A minibinder for the NAD binding domain of 3-hydroxyacyl-CoA dehydrogenase

The target is the NAD binding domain of a 3-hydroxyacyl-CoA dehydrogenase from Flavobacteriaceae. Its site comprises a β-strand near the C-terminus and an adjoining surface of helices and loops bearing aromatic and acidic side chains. The binder has 64 residues, with two strands and two helices. All structures here are modeled, so every effect on binding is a prediction rather than a measurement.

Target sequence: MKIKKVTVFGTGNFGARVAFHTAFNRIDVTVYDRDYSLLEEARTKFREFADIYVKDFGATQEEVETALANIAYSMDITEAAGNADLIIEALPEDLSVKKNFYTELQKTAPKDAIFASTSAGLDPVELSEASGRVDKFVNFHFPVDMDPAGTSEIICLPTIDSTIVDTITQFAEELEMQVIVRKMEQQD

Starting binder: GKRDTVEIHVRDVLGQRVEETFTATAAPEDVPRVMAELRAEARARIDELTGGPEMRRRLWAARR

The first step combines Arg39Pro and Arg57Glu. Arg39, in the binder's first helix, forms a salt bridge with target Glu153 and lies against Ile180, while Arg57, in the second helix, rests on target Phe57. Introduced into the binder, the pair lowers the predicted affinity and is dropped. No reliable pose emerges. Proline may distort the helix, and glutamate may suit an acidic surface poorly, but their effects cannot be separated.

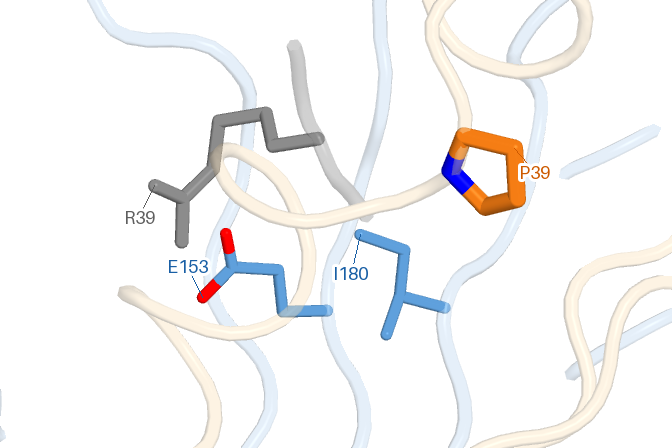
Arg39Pro, overlaid on the earlier pose near target Glu153 and Ile180, with the old side chain gray, the new one orange and target residues blue. Dashes in these pictures mark polar contacts in a single prediction; only those that persist from model to model count as bonds in the text.

The next step pairs Leu14Ala with Arg56Ala. Leu14, in a loop, only grazes target Ala149 and Glu176. Arg56, in the second helix, forms a salt bridge with target Asp147, hydrogen-bonds to the Pro148 backbone and touches Ala149. In this model, the mutations appear to leave the binder worse at binding, and neither is kept. The new contacts are uncertain, although alanine cannot replace arginine's polar interactions.

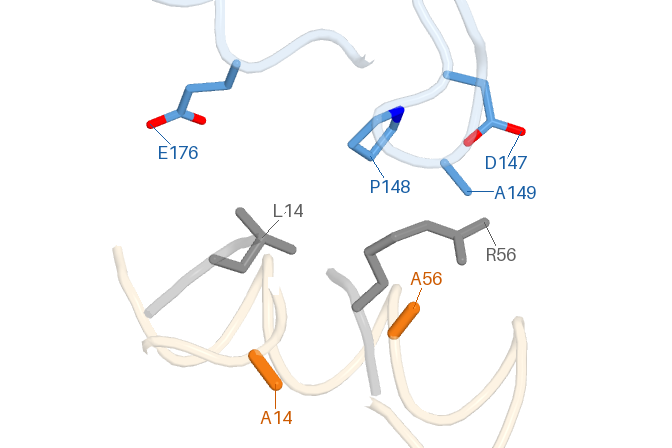
Arg56Ala and Leu14Ala, with target Asp147, Pro148, Ala149 and Glu176.

Arg64Gln alters the binder's terminal residue, which lies against target Phe24 and Ala59, hydrogen-bonds to the Gly58 backbone and forms a salt bridge with Glu63. Our model suggests that the mutation hinders recognition, so arginine stays. The variant cannot be placed with confidence. Glutamine can still donate hydrogen bonds, which points to lost charge or reach as the cause.

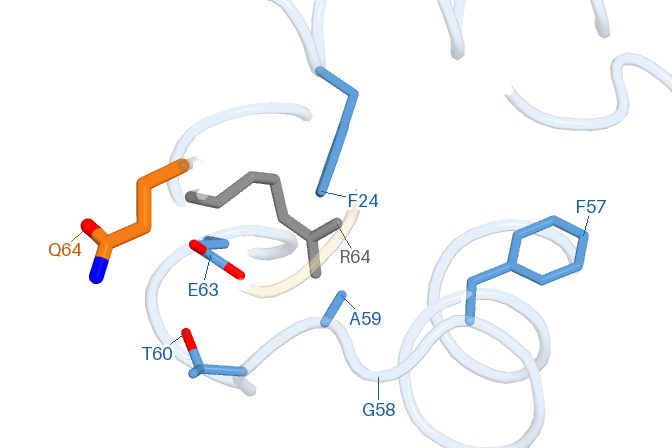
Arg64Gln, with target Phe24, Gly58, Ala59 and Glu63.

Arg64Tyr puts an aromatic ring in place of the same arginine, beside target Phe24 and Glu63. Set against the best design so far, still the starting one, this variant is predicted to be a weaker binder. Its pose is also unresolved. Both replacements are neutral, strengthening the inference that positive charge matters here.

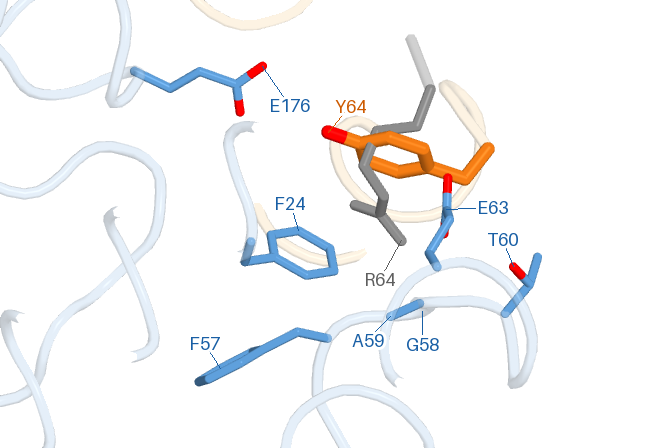
Arg64Tyr, with target Phe24, Phe57, Glu63 and Glu176.

Arg3Lys and Val10Trp come together in the first strand, where the original residues lightly touch target Glu185 and Gln178, respectively. They give a computed affinity that is roughly conserved, and are not carried forward. Lys3 makes a backbone hydrogen bond with target Glu185, and Trp10 leans on target Gln178. Elsewhere, some packing is gained and some lost, and binder Arg39 approaches the like-charged target Arg182, so the changes may cancel.

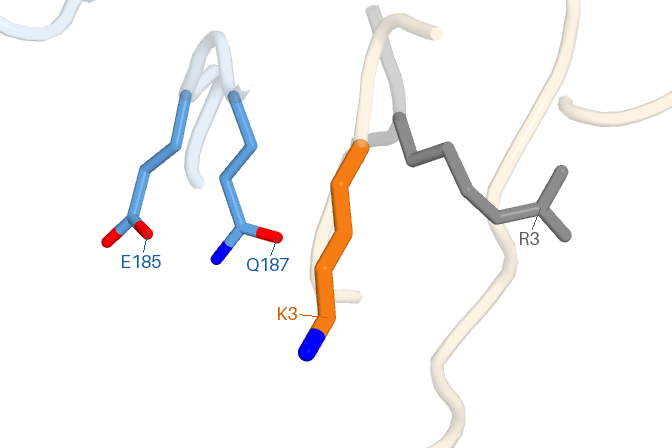
Arg3Lys, with target Glu185 and Gln187.

Leu14Gly removes the loop side chain that brushes target Ala149 and Glu176. In the model, this appears to weaken binding, and leucine is retained. No dependable pose results, and such light contacts hardly explain the loss. Glycine may loosen the loop, or leucine's bulk may support the fold, which would also fit the earlier variant containing Leu14Ala.

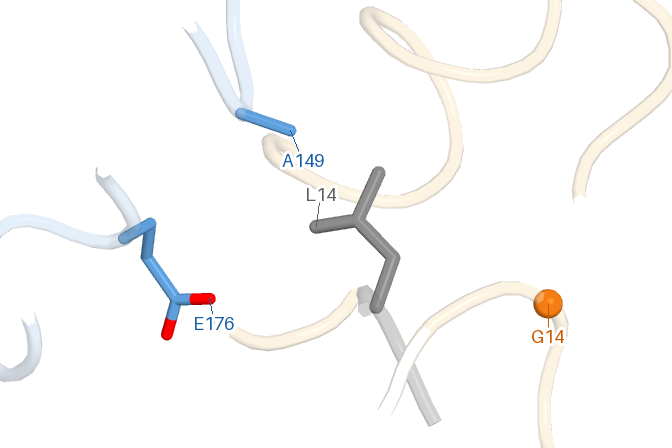
Leu14Gly, overlaid on the earlier pose near target Ala149 and Glu176.

The following step joins Asp4Arg with Arg56Leu. Asp4, in the first strand, forms a salt bridge with target Arg182, touches Met184 and hydrogen-bonds to the Glu185 backbone. Binder Arg56 engages the target loop from Asp147 to Ala149. Our model suggests that the pair impairs recognition, and it is set aside. The placement is uncertain. Repulsion from target Arg182 or loss of the bridge to target Asp147 could be responsible.

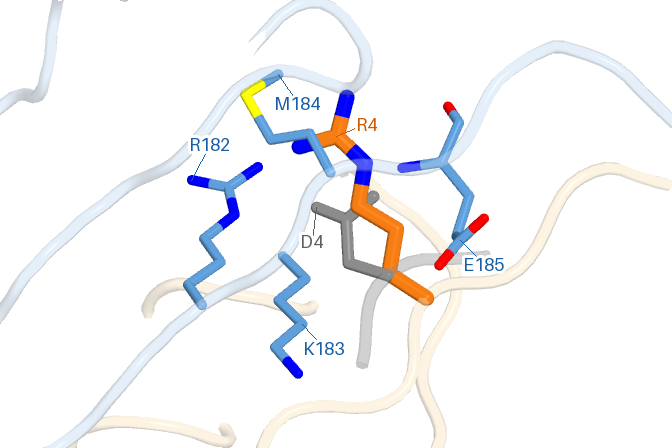
Asp4Arg, overlaid on the earlier pose near target Arg182, Lys183, Met184 and Glu185.

Lys2Glu and Ile8Glu place acids in the first strand, where Lys2 contacts target Gln187 and Ile8 contacts target Ile180. Against the best design so far, the variant is predicted to be a far weaker binder and is discarded. No convincing complex forms. A carboxylate in a hydrophobic position is probably costly, though the charge reversal at position 2 may contribute.

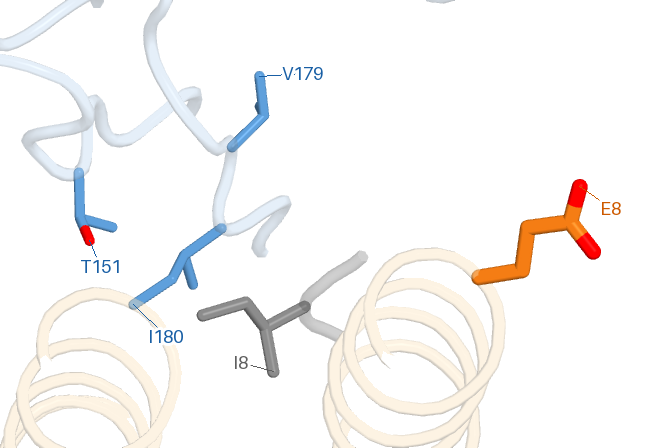
Ile8Glu, overlaid on the earlier pose near target Thr151, Val179 and Ile180.

Trp60Asn and Arg63Tyr alter the second helix. Trp60 sits among target Phe24, Tyr53, Phe57, Pro148 and Glu176, and binder Arg63 forms a salt bridge with that glutamate. Together the mutations compromise the predicted affinity, and both are dropped. The pose is again doubtful. Asparagine cannot cover the aromatic patch as an indole does, and tyrosine lacks the charge, so either could account for the decline.

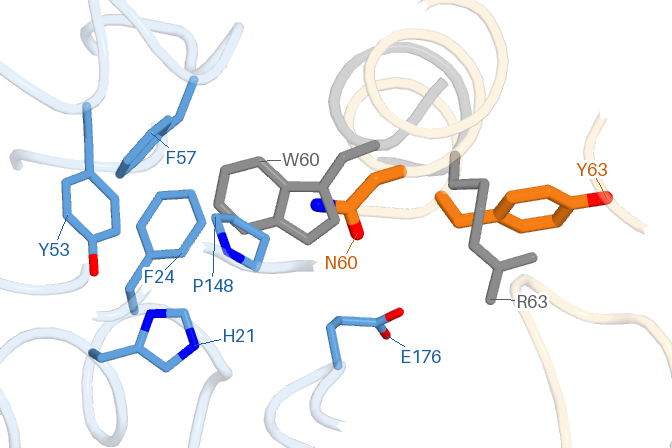
Trp60Asn and Arg63Tyr, with target Phe24, Tyr53, Phe57, Pro148 and Glu176.

His9Tyr is next combined with Glu41Ile. His9, in the first strand, pairs through its backbone with target Val179, while Glu41, in the first helix, has no lasting target contact. In this model, the pair appears to improve binding, and the variant becomes the best design so far. Tyr9 keeps the pairing, adds a backbone hydrogen bond with target Gln178 and lays its ring against Thr169, Val179 and Val181. Some packing elsewhere rearranges. The ring's coverage of this largely nonpolar patch is the likelier explanation, but Ile41, though away from the target, could help by stabilizing its helix.

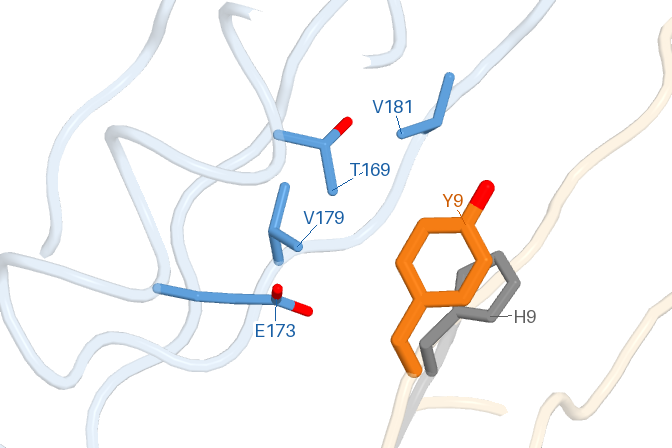
His9Tyr, with target Thr169, Glu173, Val179 and Val181.

Ala27Pro changes a loop residue with no persistent target contact. Our model suggests that it scarcely affects recognition, and it is not adopted. Pro27 also stays clear of the target, although binder Arg11 gains a hydrogen bond to target Thr169. The loop apparently tolerates the added rigidity.

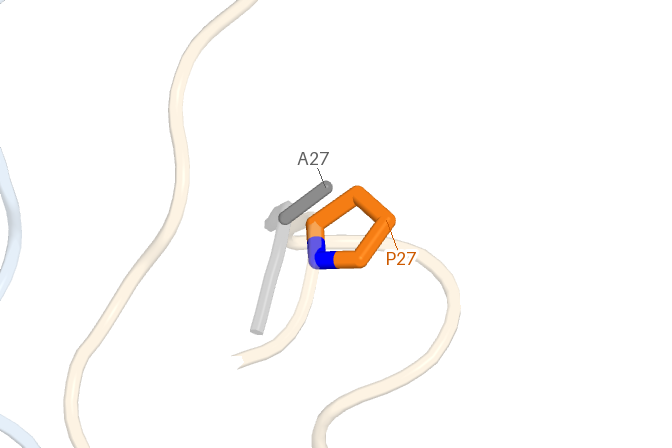
Ala27Pro, with no target residue close enough to draw.

Lys2Tyr replaces a first-strand lysine that now lies along target Glu185, Gln186 and Gln187. Set against the best design so far, the variant is predicted to be a far stronger binder and takes its place. Tyr2 rests on target Met184 and Gln186, and the pose shifts. Binder Gly1 and Arg3 gain backbone hydrogen bonds with target Gln187 and Glu185, respectively, while binder Asp4 loses its contacts with target Arg182 and Met184. Aromatic packing on methionine probably anchors a longer strand pairing that outweighs the lost salt bridge.

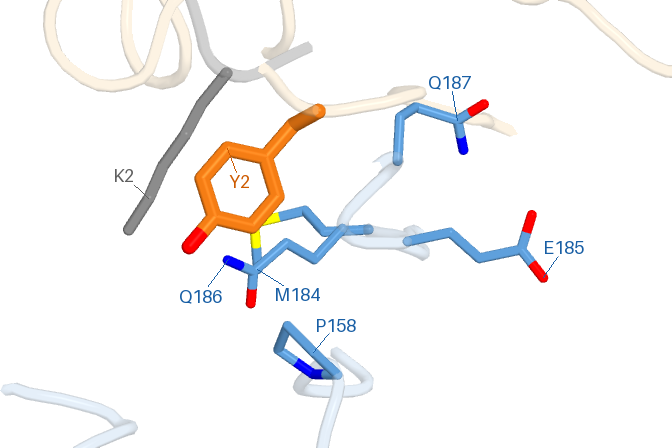
Lys2Tyr, with target Pro158, Met184, Glu185, Gln186 and Gln187.

Ile8Met changes a first-strand residue that now only skims target Val179 and Ile180. Introduced alone, it severely compromises the computed affinity, so isoleucine stays. There is no trustworthy pose, and the old contacts do not explain so large an effect. A β-branched hydrophobic residue may be needed to hold the strand in shape, a role that neither methionine nor glutamate would fill.

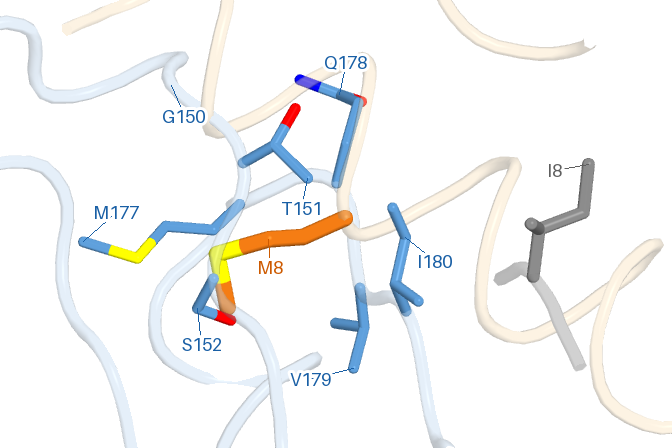
Ile8Met, overlaid on the earlier pose near target Thr151, Gln178, Val179 and Ile180.

Val34Ile enlarges a first-helix residue with no stable target contact. In this model, it appears to leave the binder no better or worse at binding, and valine is kept. Isoleucine likewise stays off the interface, where its extra carbon probably matters little.

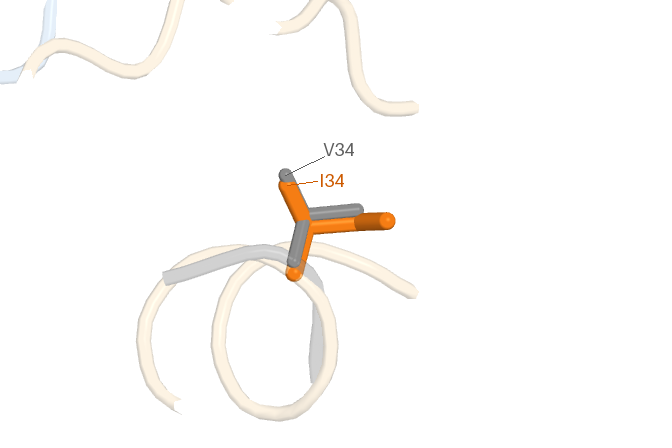
Val34Ile, with no target residue near enough to show.

Ala24Gln falls in the second strand, at a position that does not engage the target. Our model suggests that recognition is essentially unaffected, and the mutation is left behind. Glutamine finds no steady partner on the target either.

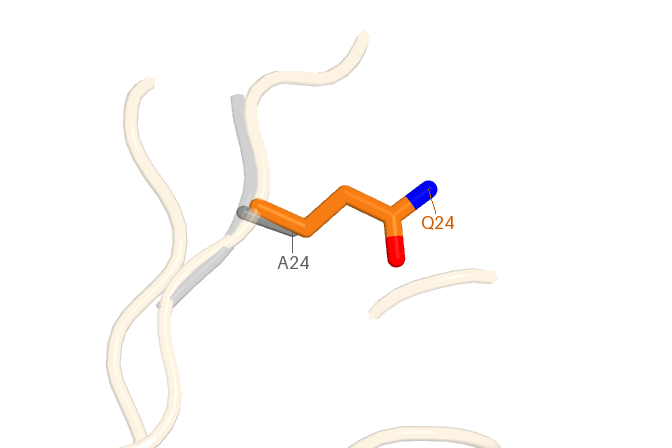
Ala24Gln, with no target residue within drawing range.

Val34Ile returns alongside Arg58Ala in the second helix, and neither original residue holds a target contact. Compared with the best design so far, the variant is predicted to be a roughly equivalent binder and does not replace it. Neither new residue engages the target, suggesting that an arginine's value depends on its position more than on the net charge it adds.

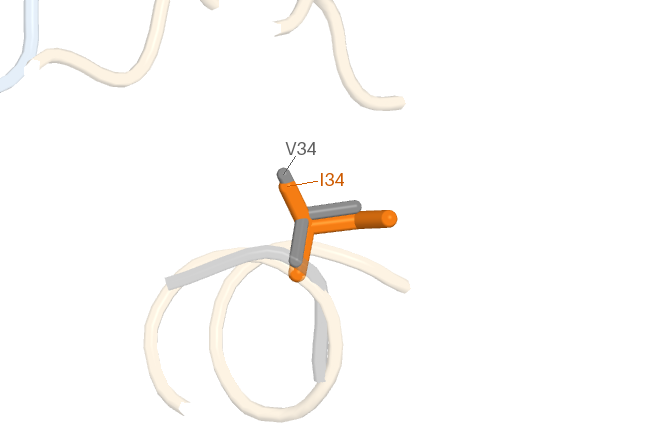
Val34Ile in the double variant, with no target residue close enough to draw.

The best design overall carries Lys2Tyr, His9Tyr and Glu41Ile. Its interface is modeled with confidence, and it is predicted to bind far better than the starting design.

Final binder: GYRDTVEIYVRDVLGQRVEETFTATAAPEDVPRVMAELRAIARARIDELTGGPEMRRRLWAARR

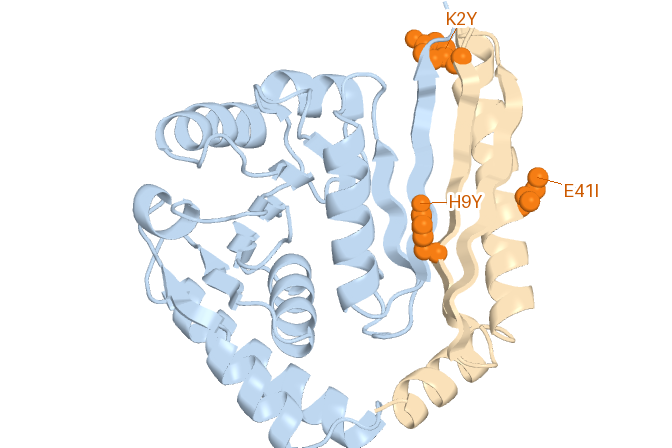
The final complex, with the target pale blue, the binder pale orange and side chains that differ from the start as orange spheres.

The predictions favor a binder whose first strand pairs with the target backbone from Val179 to Gln187. Tyrosine at binder position 2, against target Met184, gives the clearest gain, and tyrosine at position 9 probably helps by covering target Thr169, Val179 and Val181. Isoleucine is favored at position 8 despite its slight contact. At the binder's other end, Trp60 covers target Phe24 and Phe57, and position 64 favors arginine, which finally bridges target Glu63 and Glu176. Between these regions, binder Arg39 and Arg43 meet target Glu153, and binder Ile46 lies on target Ile180, though none is tested alone.

The predictions disfavor methionine at position 8, glycine at 14 and the neutral replacements tried at 64. Paired mutations also argue, less decisively, against acids at positions 2 and 8, proline at 39, a small residue at 60 and removal of charged residues that contact the target. The changes at positions 24, 27, 34 and 58, away from the interface, offer no predicted benefit.